Side-chain changes in a nanobody directed at a bacterial phosphate-binding protein

The target is a phosphate ABC transporter substrate-binding protein from an unclassified gammaproteobacterium, and the sequence used may be a single domain of it. The site is a stretch of acidic loop leading into a strand, together with nearby helical residues and the C-terminal end of the chain. The binder is a 114-residue nanobody (VHH). All structures and outcomes described here are computed, and none comes from an experiment.

Target sequence: MLSMLFMMSVFSVVLAEPDEEDTFYIIVNKNNSIETITIGQLSRVFTKKTKKFDNGVAALPIAQRASRSVTQLFNLRVLKKNAKQLKYYWSRKMFSGSSKPPKALSSDMEVEKFVASLQNAIGYVSQLPTSTQVKVLTVEP

Starting nanobody sequence: QVQLVESGGGLVQVGGSLRLSCVVSGSISDDYSIGWYRQAPGKRREMVADIKIDGRIKYAGSVKGRFTISRDNAKKTSYLQMNNVKPEDTGVYYCRLSFIGPYWGQGTQVTVSS

Residues are numbered sequentially along each chain, without an antibody numbering scheme. In the starting design, the binder's CDR3 runs along target Thr23 to Tyr25 and also reaches Ile39, Arg77 and Val139. CDR2 faces target Glu21 and Asp22, while CDR1 and the binder's N-terminus lie by target Pro141. Each candidate is made from the best design so far and compared with it.

The first candidate, I53W in CDR2, leaves predicted binding about the same. Binder Ile53 rests against target Asp22, whereas the larger tryptophan only grazes Arg77. The pose shifts, and salt bridges appear from binder Lys52 to target Asp22 and from binder Lys58 to target Asp19. These may offset the lost packing, but there is no net gain and the change is not kept.

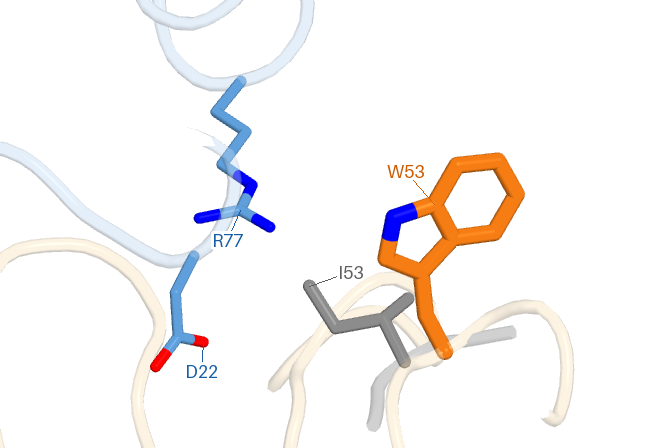
I53W beside target Asp22 and Arg77, with the old side chain in gray, the new one in orange and target residues in blue. These views use one predicted model apiece and draw its polar contacts as dashes; the discussion ignores those that don't recur across predictions.

With P102S in CDR3, predicted binding is essentially unchanged. The proline ring lies against target Tyr25, and the small, polar serine makes only glancing contact with Thr23 and Tyr25. Elsewhere, binder Trp104 meets target Glu17 and binder Val2 leaves target Pro141. The contact between proline and tyrosine thus appears dispensable. The starting design remains the best so far.

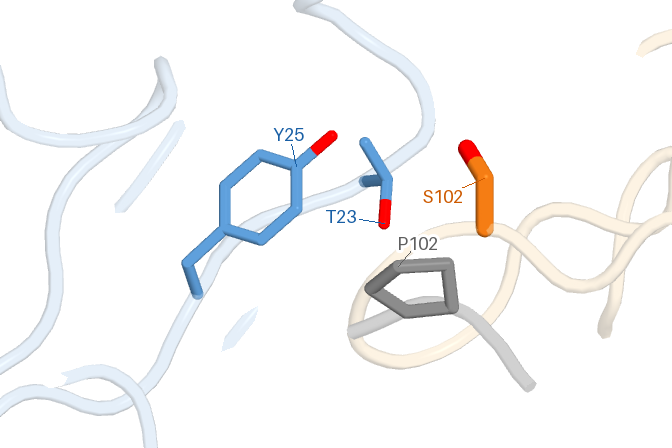
P102S with target Thr23 and Tyr25.

The candidate carrying I100M is predicted to bind worse. Binder Ile100, in CDR3, sits in a hydrophobic patch formed by target Phe24, Ile26, Ile39 and Val139, and with methionine the binder can no longer be placed reliably. Both side chains are nonpolar, so shape is the likely difference: a compact, branched isoleucine may fit where a longer, more flexible chain does not. Ile100 stays.

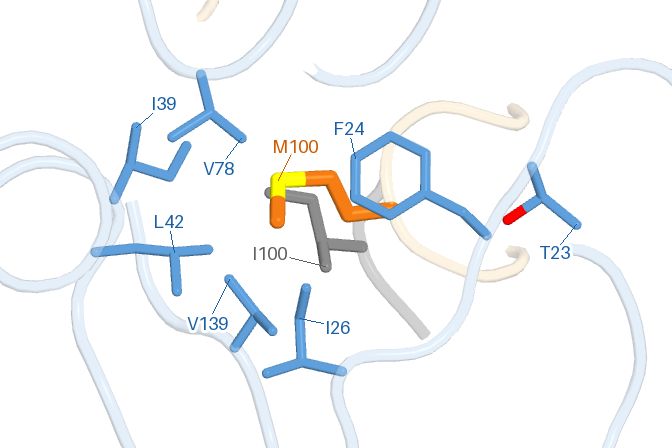
I100M amid target residues including Phe24, Ile26, Ile39 and Val139.

At the preceding position, F99D makes predicted binding far weaker. Binder Phe99 lies against target Ile39 and Arg77, and its backbone hydrogen-bonds to Thr23 and Arg77. The aspartate version has no dependable modelled pose. Although a carboxylate could in principle pair with arginine, it probably cannot replace the broad nonpolar face of the ring, and burying it beside Ile39 would be costly. The change is dropped.

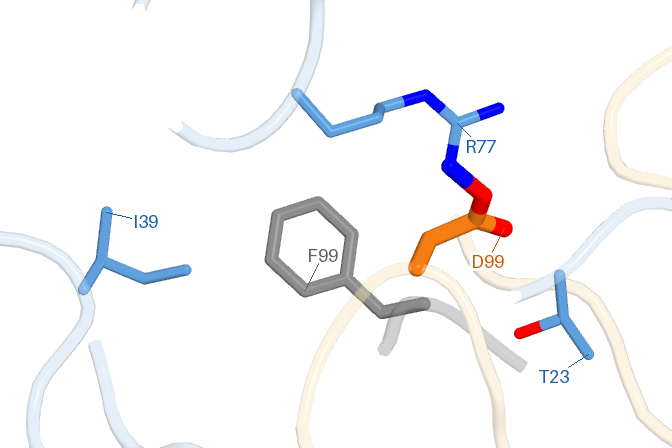
F99D with target Thr23, Ile39 and Arg77.

Predicted binding is weaker with G101T. Binder Gly101 uses its backbone to hydrogen-bond to target Thr23 and to the backbone of Phe24. With threonine, the placement of the binder becomes uncertain. A close approach between main chains can leave little room for a side chain, and glycine also permits backbone angles that threonine disfavors, so either effect could be responsible. Gly101 is retained.

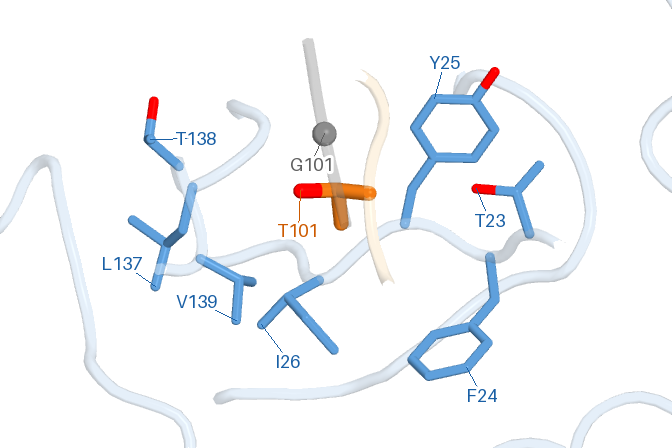
G101T near target Thr23, Phe24, Tyr25 and Val139.

The next candidate combines I53M and P102I and is predicted to bind far better. Like the isoleucine it replaces, binder Met53 contacts target Asp22, but it adds a backbone hydrogen bond to that residue and reaches the helical Leu73. Binder Ile102 leans on target Thr23, where proline leaned on Tyr25. The pose shifts, binder Arg96 forms a salt bridge with target Glu21, and binder Ser98 hydrogen-bonds to the backbone of Glu21. The hydrogen bond from binder Tyr103 to the backbone of target Val139 is lost.

Methionine's reach may suit the nonpolar helix surface, and removing the proline may let CDR3 settle against the acidic loop, although serine there gave no benefit. Since the changes arrive together, neither can be credited alone. Both are carried forward in the new best design so far.

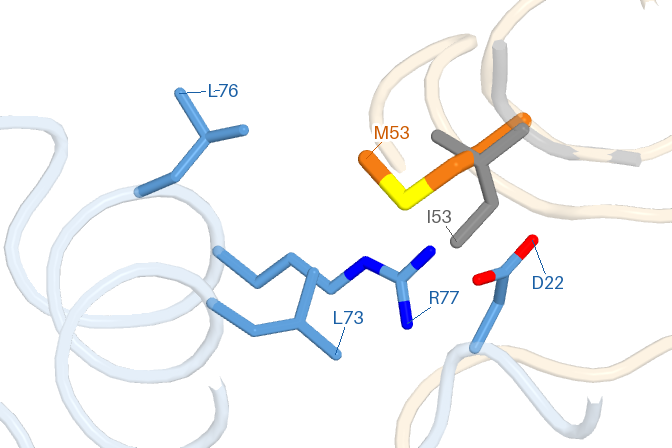
I53M with target Asp22, Leu73, Leu76 and Arg77, the old binder being laid onto the new pose.

S33T, in CDR1, gives stronger predicted binding. Binder Ser33 only skims target Glu21, Asp22 and Arg77, while threonine makes a hydrogen bond to Asp22. The added methyl group may hold the hydroxyl in a suitable orientation. Binder Met53 gives up its packing against target Asp22 and gains Leu76, and a salt bridge between binder Asp31 and target Arg77 disappears. Thr33 joins the best design so far.

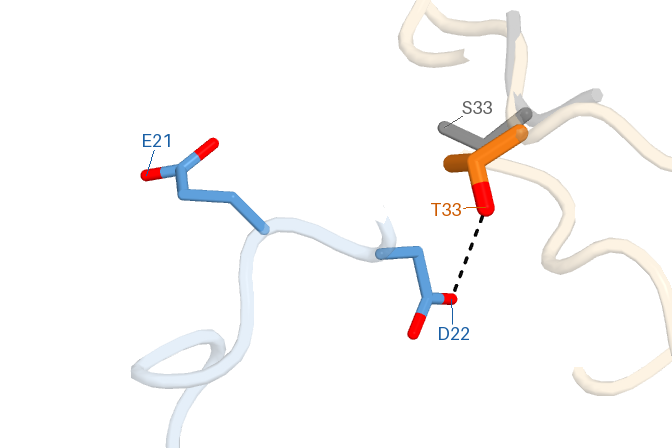
S33T with target Glu21 and Asp22.

The candidate with D31A, also in CDR1, is predicted to bind better. Aspartate and alanine both rest on target Leu76 and hydrogen-bond to Arg77 through their backbone, and binder Met53 loses touch with target Leu73, so the contacts do not explain the gain. One possibility is that the carboxylate, no longer paired with Arg77, is a liability next to a leucine. Ala31 is carried forward.

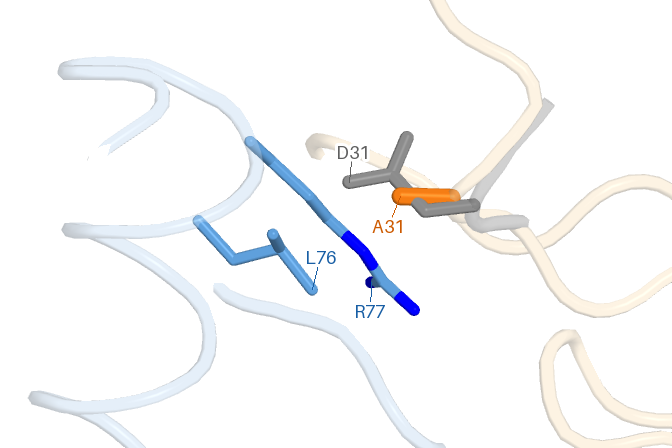
D31A with target Leu76 and Arg77.

When F99Y and I102S are made together, predicted binding is far weaker. Binder Tyr99 keeps the contacts of phenylalanine, adds a hydrogen bond to the backbone of target Arg77, and touches Ile39, which Phe99 no longer does in the best design so far. Binder Ser102 scarcely reaches target Thr23, against which isoleucine packed. Binder Lys52 gains a salt bridge with target Asp22, while binder Ser98 loses its hydrogen bond to that residue's backbone. Lost packing at position 102 is a plausible cause, but the tyrosine hydroxyl could also carry a cost. Neither change is kept.

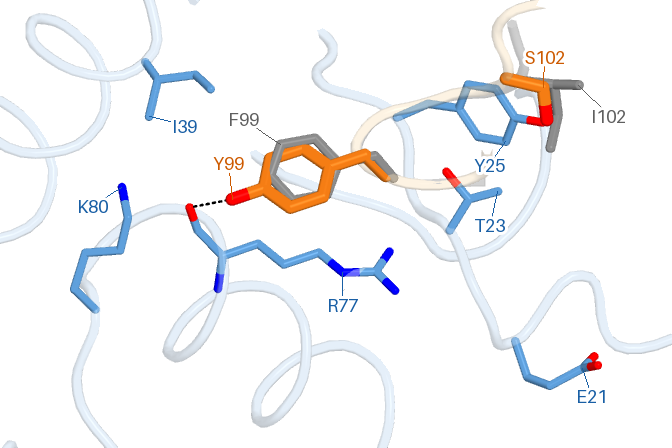
F99Y and I102S with target residues including Thr23, Tyr25, Ile39 and Arg77.

T33S and I102P restore two starting residues, and this candidate is predicted to bind far worse. Binder Ser33 touches target Asp22 without the hydrogen bond of threonine, and binder Pro102 trades packing on target Thr23 for a faint contact with Tyr25. In the shifted pose, binder Met53 regains target Leu73, but binder Ile28 leaves target Pro141 and binder Ser98 loses its bonds to the backbone of Glu21 and Asp22. The earlier gain from S33T suggests that its reversal explains part of the loss; the share due to proline is unresolved. Thr33 and Ile102 remain.

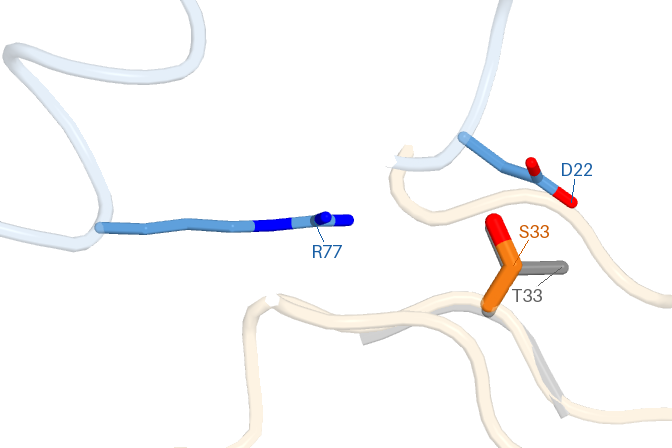
T33S with target Asp22 and Arg77, the old binder being laid onto the new pose.

For F99T, predicted binding is much weaker. Phenylalanine lies against target Arg77 and makes backbone hydrogen bonds to Thr23 and Arg77, whereas threonine has no consistent contact and the binder adopts a different pose. As with aspartate, a small polar side chain seems unable to stand in for the ring, which may help hold the CDR3 backbone in place. The change is discarded.

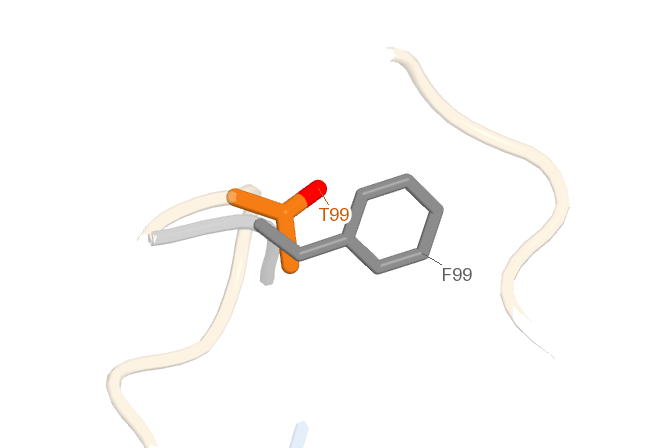
F99T, with the old binder laid onto the new pose and no target residue close enough to be drawn.

I28R, in CDR1, is predicted to bind worse. Binder Ile28 sits against target Pro141, but arginine finds no lasting partner. The contacts of binder Val2 with target Pro141 and of binder Ala31 with target Leu76 also go. A long, charged side chain is probably a poor match for the proline ring, and the loss appears to loosen this edge of the interface. Ile28 is kept.

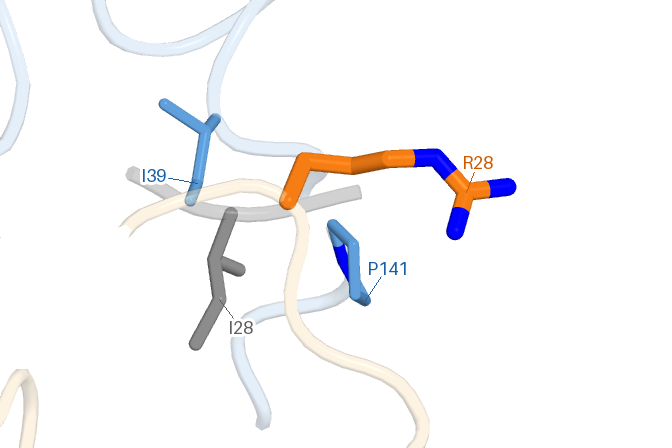
I28R with target Ile39 and Pro141.

With Y32L, also in CDR1, predicted binding is far weaker. Binder Tyr32 only brushes target Arg77, and leucine makes no regular contact. The pose shifts, binder Lys52 pairs with target Asp22, and binder Ser98 loses its bond to the backbone of Glu21. So light a direct contact hardly accounts for the size of the loss, and the tyrosine may instead support the binder's own loops. The best design so far keeps Tyr32.

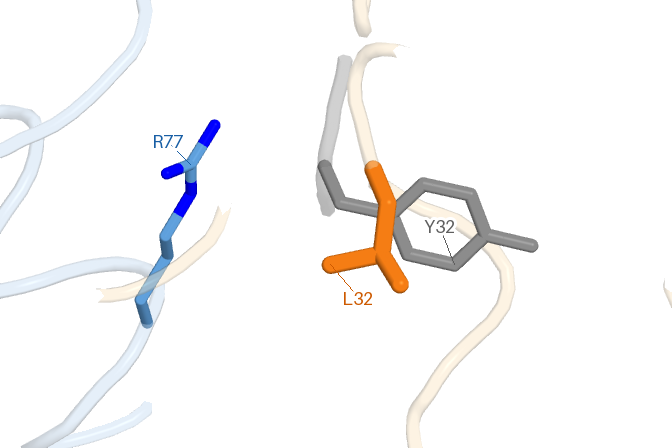
Y32L with target Arg77.

The pairing of S27I in CDR1 with G101A in CDR3 is predicted to bind far worse. Binder Ser27 lies at the fringe of target Pro141 and Gly101 hydrogen-bonds to Thr23 and Phe24, but neither replacement holds a contact. As the pose shifts, binder Ile28 leaves target Pro141, and binder Arg96 and Ser98 both release Glu21. New contacts from binder Thr33 to target Asp22 and from the Ser98 backbone to target Arg77 do not compensate. Given the threonine result, position 101 is the likelier cause, though it is not isolated here. Both changes are dropped.

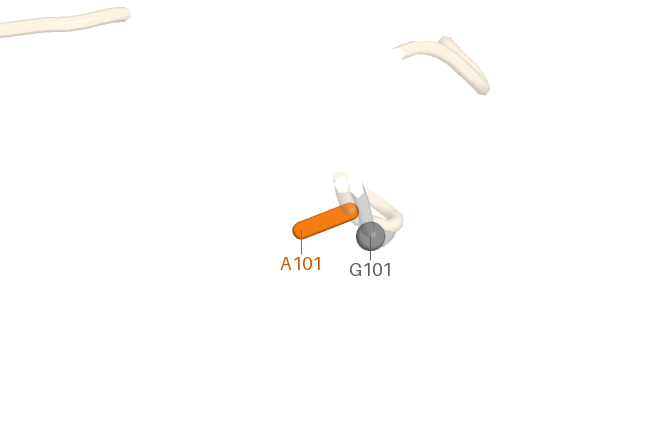
G101A, with the old binder laid onto the new pose and no target residue close enough to be drawn.

G101D on its own makes predicted binding far weaker. In place of glycine's backbone bonds to target Thr23 and Phe24, there is no reliable pose at all. Aspartate brings both bulk and negative charge near an acidic loop. Because uncharged threonine also fares worse, the need for glycine probably reflects space or backbone geometry more than charge alone. The change is not kept.

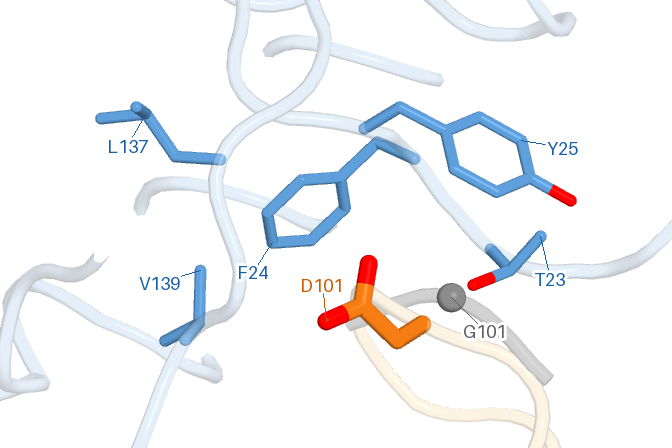
G101D laid onto the earlier design's pose, with target Thr23, Phe24, Tyr25, Leu137 and Val139.

The best design overall carries D31A, S33T, I53M and P102I. It is predicted to bind far better than the starting design, and its interface is modelled with confidence.

Final nanobody sequence: QVQLVESGGGLVQVGGSLRLSCVVSGSISDAYTIGWYRQAPGKRREMVADIKMDGRIKYAGSVKGRFTISRDNAKKTSYLQMNNVKPEDTGVYYCRLSFIGIYWGQGTQVTVSS

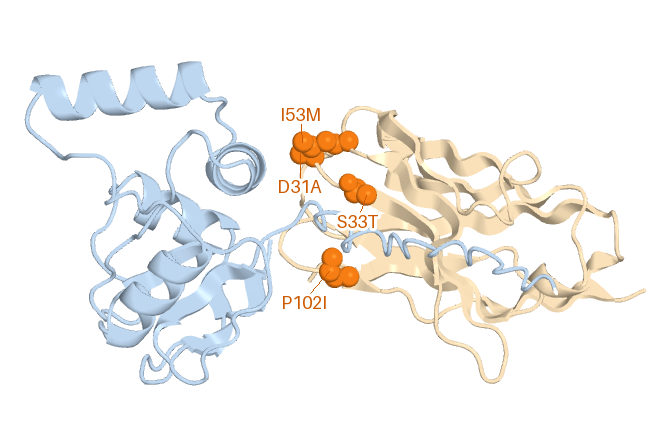
The final complex, with the target in pale blue, the binder in pale orange and the side chains that differ from the start as orange spheres.

Against this target, the predictions favor a CDR3 core of phenylalanine at binder position 99 against target Arg77, a branched isoleucine at 100 against target Phe24, Ile39 and Val139, and glycine at 101 for backbone bonding to target Thr23 and Phe24. The target's acidic loop is engaged by binder Thr33 at Asp22, Arg96 at Glu21 and Ser98 along the backbone. Nonpolar residues are favored around this core, with binder Ala31 and Met53 at target Leu76, Ile28 at Pro141 and Ile102 at Thr23, although Met53 and Ile102 gave their gain only as a pair.

The predictions argue against small polar or acidic residues at binder position 99, methionine at 100, a side chain at 101, arginine at 28, aspartate at 31 and leucine in place of Tyr32. Extra salt bridges or hydrogen bonds do not by themselves mean stronger predicted binding, and the favored designs keep the CDR3 backbone close against the target's loop and strand.